# Reading side-chain swaps in a minibinder

The target is the probable Fe(2+)-trafficking protein of *Coxiella burnetii*.

Target sequence: MTRRIICQKLGKEADALNYSPYPGELGERIYNHISEQAWQAWLSHQTMLINEYRLSLIDPKARQFLEQEMINFLFGTGSEKPAGYTSEKE

Starting binder: SNSGRISKKFFEGLRWLHKRQMEIFESVGSSEELVREFERFMREIMAEARRKAKTMSDEDFLKEMHARFQKEFGDEPEVQQLFIMFLRYVN

In silico complex, binder last:
């Protein structure tokens, strides 16, 4: 029914997603390596970012920022910030 | 440009969103009320898009759709993600 994976975010075995939640190779990476629990935590975090930074989802720069934050949150490898957006202090 | 008309790609995006939301909501166990509300929203949006297909641009329709979406679903993380995916599809 639900496949089990070693979730890279949680560092332990957990229930995997039943669908690919994002297009392309990044979506495949998430599907294969990120648990449902970690994905749900990201979605909650994303809503917080949207509200905190007052992001307009129609703005492509906002979507690019969210994609970079997603990569950093799930895999810890967001080494650069999109232009025109700031995170918390360096 | 096709000012004043909704594009074929935009309609494809709406149909994609409708199909995708059913798959995702079932998978994550969304509440029955949320599922019903989003399904109604999608039906209304599809009907509105058809009525305005020759009188409104993609950009103008998207702004109206987004405003309604944020009012009804702005606090629902799964639904916000679906809308983000829709935006990536149509752009």

All structures and binding effects described here are computed predictions that only experiments could confirm.

## 1. Positions 80 and 85

The first mutant changed binder glutamine 80 to isoleucine and methionine 85 to proline, both in helix 4. Gln80 had hydrogen-bonded to target Thr47, and Met85 had rested against target Tyr22 and Pro23.

Predicted affinity decreased, so the starting design remained the parent. Ile80 found no steady partner, Pro85 kept only target Tyr22, and the binder shifted. Isoleucine cannot form glutamine's hydrogen bond and proline disrupts helices, so either swap could have been responsible.

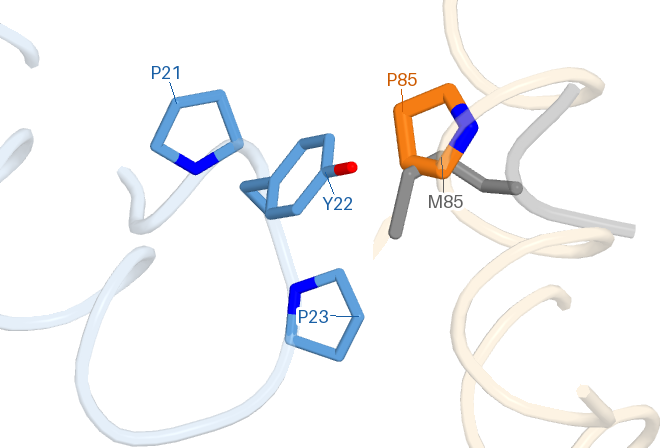
Methionine 85 to proline, with the old side chain gray, the new one orange, and target Pro21, Tyr22 and Pro23 blue. Each close-up shows one of several predicted models, with close polar atoms joined by dashes; the description keeps to bonds found in a majority of the models.

## 2. Positions 27 and 81

Next came serine 27 to glutamate in helix 1 and glutamine 81 to asparagine in helix 4. Ser27 had touched target Tyr19, while Gln81 had contacted target Trp39 and Leu43 and hydrogen-bonded to Gln46.

Predicted binding was improved, and this mutant became the parent. Glu27 added a hydrogen bond to target Asn18. Asn81 left target Trp39 but retained Leu43 and Gln46. The shorter amide may have fitted more comfortably, though neither swap could be credited alone.

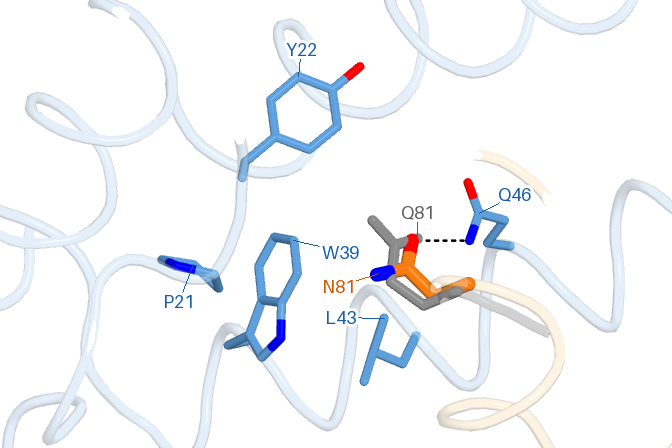
Glutamine 81 to asparagine, near target Trp39, Leu43 and Gln46.

## 3. Position 24

In helix 1, isoleucine 24 was changed to phenylalanine. Ile24 had only grazed target Tyr19.

The mutant scored far below the parent and was dropped. Its placement on the target was too uncertain to interpret contacts. Possibly the rigid aromatic ring needed more room than this site offered.

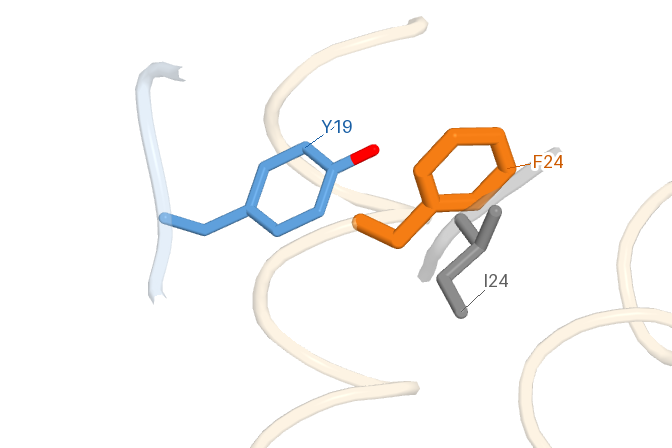
Isoleucine 24 to phenylalanine, beside target Tyr19.

## 4. Position 27

Changing glutamate 27 to aspartate shortened the side chain while preserving its charge. Glu27 had hydrogen-bonded to target Asn18 and leaned on Tyr19.

The swap was predicted to be harmful, and the parent stayed. Asp27 made only glancing contact with those residues. Aspartate holds its charge close to the backbone and favors helices less than glutamate does, which may have made it a poor fit here.

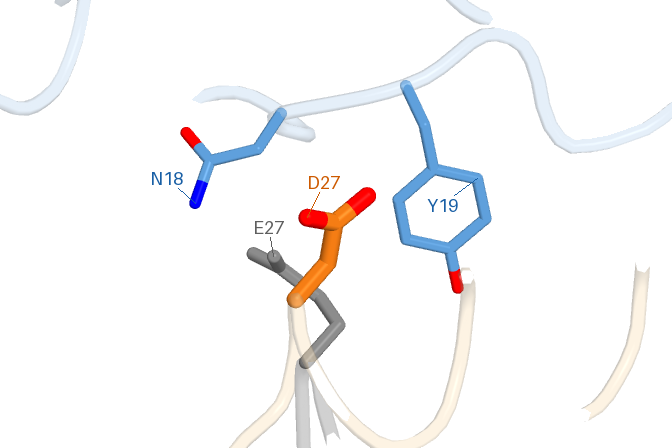
Glutamate 27 to aspartate, with target Asn18 and Tyr19.

## 5. Position 87

This mutant changed leucine 87 to valine in helix 4, where Leu87 had lain against target Leu57 and Arg63.

Predicted affinity increased, and the swap was carried forward. Val87 contacted target Ile58 and Arg63. Elsewhere, binder Asn81 traded its hydrogen bond with target Gln46 for one to the Pro21 backbone, and binder Arg20 regained a bond to the backbone of target Ser20. A smaller hydrophobic side chain may have let the helix settle more favorably.

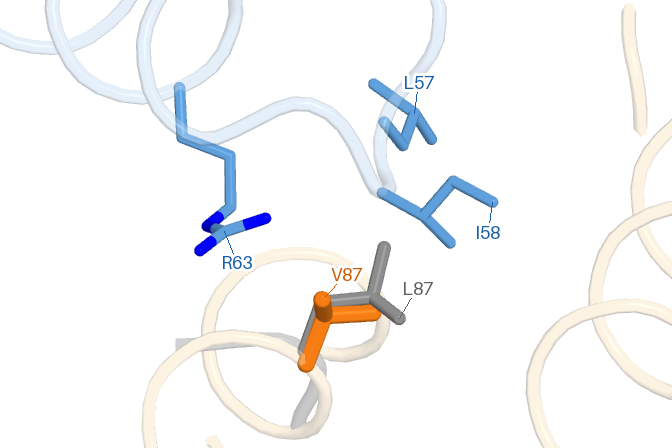
Leucine 87 to valine, among target Leu57, Ile58 and Arg63.

## 6. Positions 24 and 27

Isoleucine 24 to valine was paired with glutamate 27 to serine. Both old residues had touched target Tyr19, and Glu27 had also hydrogen-bonded to target Asn18.

Predicted binding was reduced, so neither swap was kept. Both new residues still reached target Tyr19, but Ser27 bonded to target Glu36 instead of Asn18. Binder Asn81 also lost target Pro21 and Trp39 while recovering Gln46. Trimming both side chains may have altered how the binder sat.

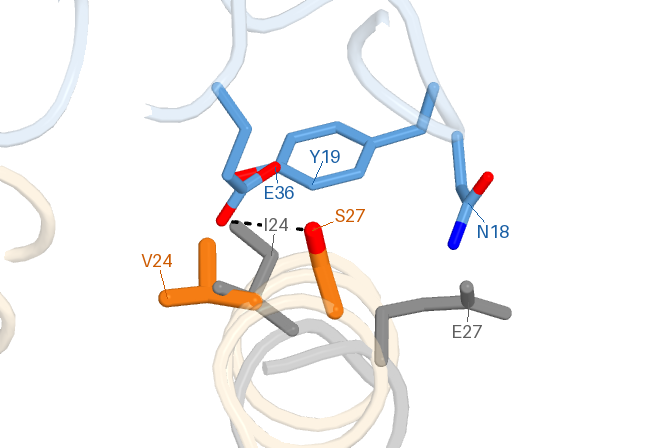
Glutamate 27 to serine and isoleucine 24 to valine, with target Asn18, Tyr19 and Glu36.

## 7. Positions 27, 78 and 91

This mutant combined glutamate 27 to serine, glutamate 78 to glutamine and asparagine 91 to glutamine. Glu27 had contacted target Asn18 and Tyr19, Glu78 in helix 4 had lacked a steady partner, and the terminal Asn91 had brushed target Arg63.

It scored slightly above the parent and replaced it. Ser27 used its backbone to hydrogen-bond to target Asn18, Gln78 met target Leu43, and Gln91 hydrogen-bonded to target Arg63 and the Ile58 backbone. The longer reach of Gln91 plausibly helped, although its contribution was not isolated here.

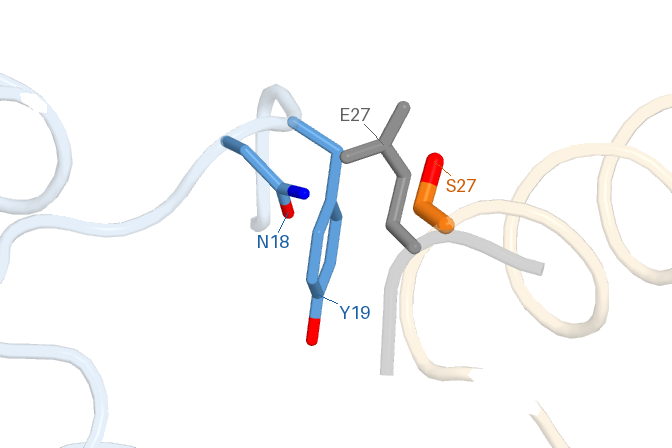
Glutamate 27 to serine, beside target Asn18 and Tyr19.

## 8. Positions 70, 81 and 88

The swaps were glutamine 70 to phenylalanine in helix 3, plus asparagine 81 to leucine and arginine 88 to tryptophan in helix 4. Gln70 had skimmed target Leu57, and Asn81 had touched target Leu43 and hydrogen-bonded to Gln46. Arg88 had contacted target Arg63, hydrogen-bonded to Tyr22 and formed a salt bridge with Glu67.

Predicted affinity decreased sharply, leaving the parent in place. No reliable binding arrangement emerged. Replacing polar partners with hydrophobic bulk probably removed useful bonds and may have crowded the interface, but the blame could not be divided.

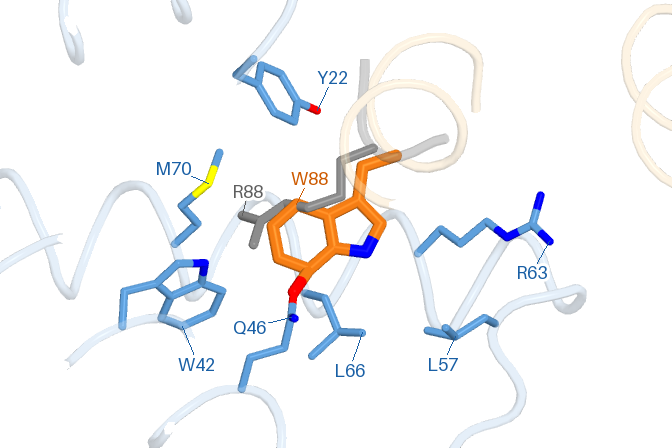
Arginine 88 to tryptophan near target Tyr22, Arg63 and Leu66, with the old binder laid onto the new pose.

## 9. Positions 39 and 91

Glutamate 39 to asparagine, in helix 2, accompanied glutamine 91 to asparagine. Binder Glu39 had made no lasting target contact, whereas Gln91 had bonded to target Ile58 and Arg63.

The pair scored below the parent and was set aside. Asn39 likewise had no partner, and Asn91 scarcely reached target Arg63. The shorter amide at 91 was the likelier cause, though an effect of Asn39 on the binder's fold remained possible.

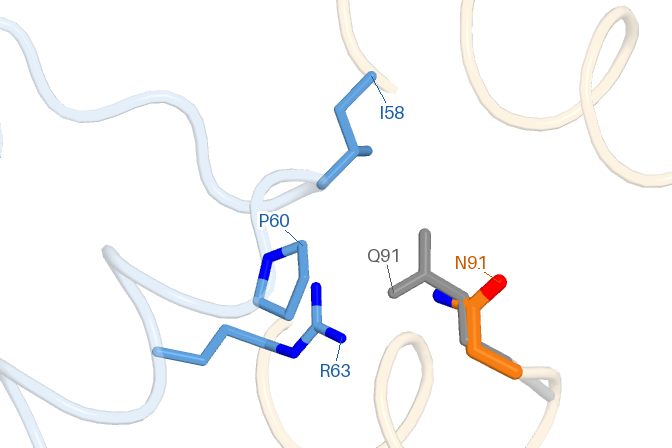
Glutamine 91 to asparagine, with target Ile58, Pro60 and Arg63.

## 10. Positions 77 and 84

Helix 4 received proline 77 to tyrosine and isoleucine 84 to glutamine. Pro77 had nestled against target Leu43, Ser44 and Thr47, and Ile84 against target Leu57 and Arg63.

Predicted binding was greatly reduced, and the parent was retained. The mutant could not be placed with confidence. Tyrosine may have been too large for proline's site, or glutamine too polar to lie against target Leu57.

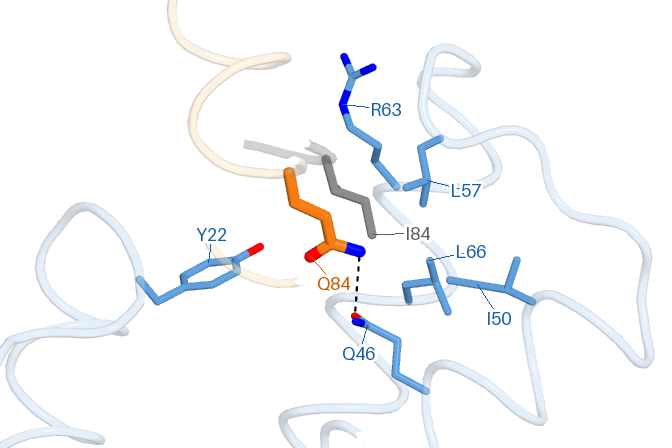
Isoleucine 84 to glutamine, among target Gln46, Ile50, Leu57 and Arg63.

## 11. Position 27

Changing serine 27 to threonine added a methyl group to a residue whose backbone had hydrogen-bonded to target Asn18.

Predicted binding was essentially unchanged, and serine stayed. Thr27 lightly touched target Asn18 and Tyr19, while binder Met85 moved from target Tyr22 and Pro23 to Pro21. The lost hydrogen bond apparently mattered little.

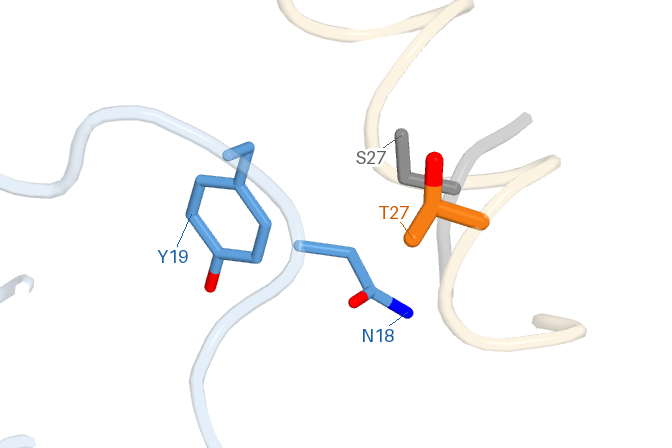
Serine 27 to threonine, next to target Asn18 and Tyr19.

## 12. Position 85

This mutant changed methionine 85 to leucine in helix 4. Met85 had sat against target Tyr22 and Pro23.

The swap was predicted to be slightly helpful and entered the parent. Leu85 kept the same partners, so the contacts did not explain the gain. Leucine is less flexible than methionine and may have covered this nonpolar patch while giving up less freedom of movement.

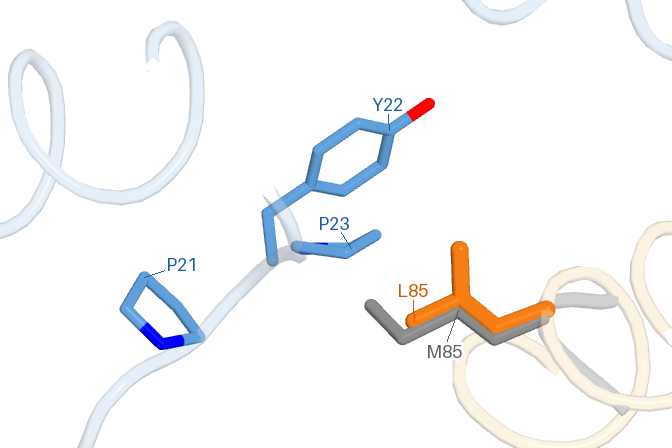
Methionine 85 to leucine, against target Pro21, Tyr22 and Pro23.

## 13. Position 66

In helix 3, histidine 66 was changed to aspartate. His66 had touched target Ser56 and Ile58.

The mutant scored about level with the parent and was not adopted. Asp66 retained only target Ile58, while binder Gln78 exchanged its contact with target Leu43 for a hydrogen bond to Gln40. Such small gains and losses may have cancelled out.

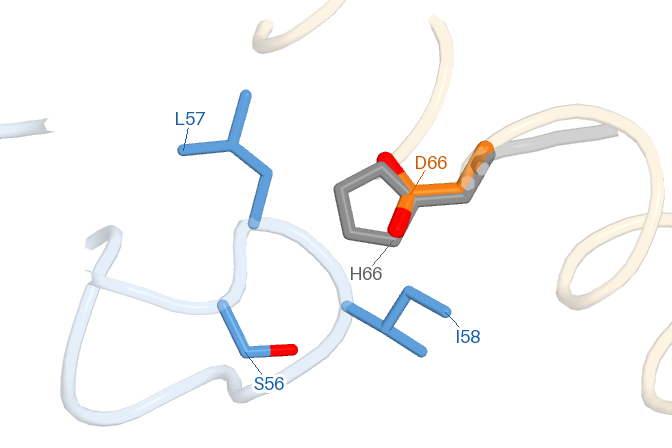
Histidine 66 to aspartate, near target Ser56, Leu57 and Ile58.

## 14. Position 27

Serine 27 to glutamate was now tried alone. Ser27 had rested on target Tyr19, with its backbone bonded to target Asn18.

The swap was predicted to be harmless but brought no clear gain, so the parent stayed. Glu27 kept only the contact with target Tyr19. This suggested that Asn81 had driven the improvement in mutant 2, although the surrounding sequence had since changed.

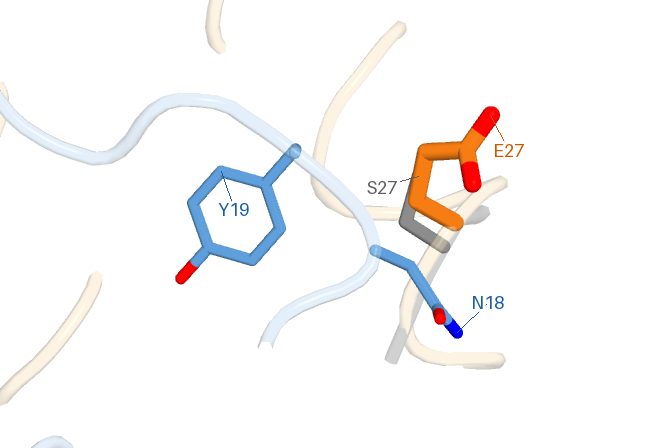
Serine 27 to glutamate, alongside target Asn18 and Tyr19.

## 15. Positions 20, 27 and 63

Arginine 20 to serine and serine 27 to isoleucine in helix 1 joined lysine 63 to tryptophan in helix 3. Arg20 had bonded to the backbone of target Ser20, Ser27 had contacted target Asn18 and Tyr19, and Lys63 had grazed target Ile58.

Predicted affinity hardly moved, and the parent was kept. The binder's new Ser20 had no steady partner, Ile27 lay against target Asn18 and Tyr19, and Trp63 against target Ile58. Added nonpolar contact may have offset the lost hydrogen bonds, or these positions may simply have mattered little.

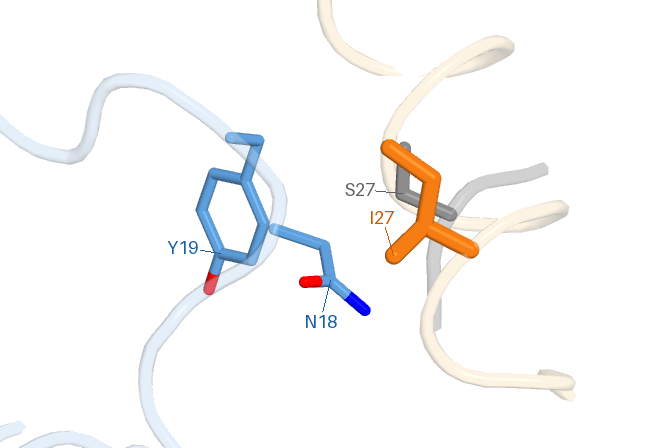
Serine 27 to isoleucine, with target Asn18 and Tyr19.

## 16. Positions 85 and 88

Leucine 85 to methionine was combined with arginine 88 to leucine. Leu85 had covered target Tyr22 and Pro23, while Arg88 had hydrogen-bonded to target Tyr22 and paired with the negative charge of Glu67.

Predicted binding was reduced, and neither swap was kept. The binder shifted, with Met85 meeting target Tyr22 and Trp39. Leu88 touched target Tyr22, Arg63 and Leu66 and bonded to Tyr22 through its backbone, but the salt bridge was gone. Binder Ile24 and Val28 also lost target Tyr19. Since methionine at 85 had scored only slightly below leucine, removing Arg88 probably added to the cost.

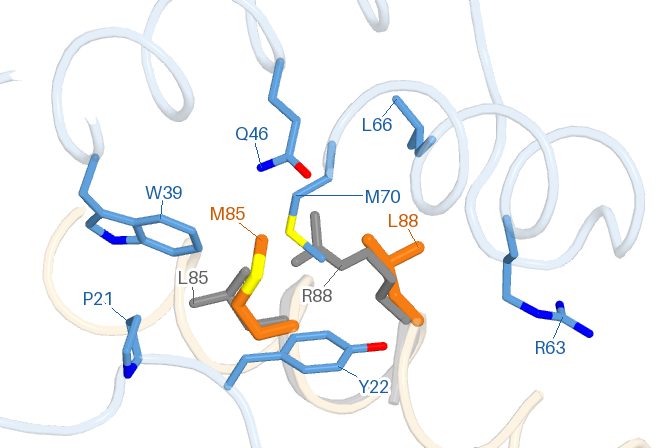
Arginine 88 to leucine and leucine 85 to methionine near target Tyr22, Trp39, Arg63 and Leu66, with the old binder laid onto the new pose.

## The resulting design

Mutant 12 was the best overall and scored far above the start. It carried glutamate 78 to glutamine, glutamine 81 to asparagine, methionine 85 to leucine, leucine 87 to valine and asparagine 91 to glutamine.

Final binder: SNSGRISKKFFEGLRWLHKRQMEIFESVGSSEELVREFERFMREIMAEARRKAKTMSDEDFLKEMHARFQKEFGDEPQVQNLFILFVRYVQ

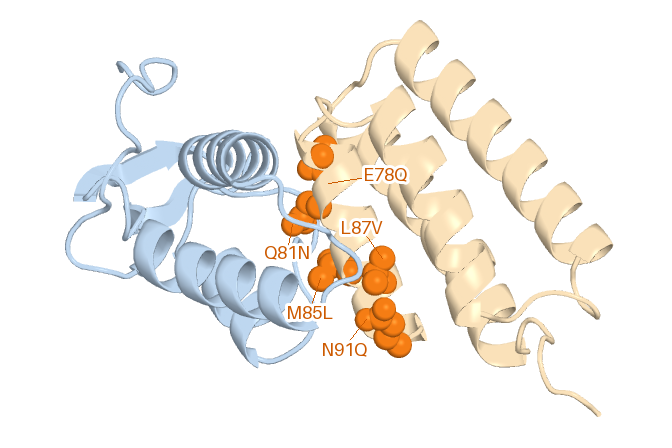
The final complex, with the target pale blue, the binder pale orange and side chains that differ from the start as orange spheres.

## What this target wants from a binder

The predictions favored an interface carried by binder helix 4, with compact nonpolar side chains. Valine was preferred to leucine at 87, against target Ile58 and Arg63, and leucine slightly to methionine at 85, against target Tyr22 and Pro23. The best design also retained Pro77 against target Leu43, Ser44 and Thr47, and Ile84 against target Leu57.

Around these, the predictions favored polar side chains of suitable reach: Gln78 for target Tyr19, Gln80 for target Thr47, Asn81 for target Gln46, Arg88 for target Tyr22 and Glu67, and Gln91 for target Arg63 and the Ile58 backbone. These positions were changed only in combinations, so their individual importance was less certain.

Binder helices 1 and 3 supplied flanking contacts with target Tyr19 and Ile58, respectively, and positions 27 and 66 tolerated changes. The predictions disfavored aspartate at 27, however, and strongly disfavored phenylalanine at 24. They also went against combinations that put proline inside helix 4, replaced its polar contacts with hydrophobic side chains, or paired a bulky residue at 77 with a polar one at 84.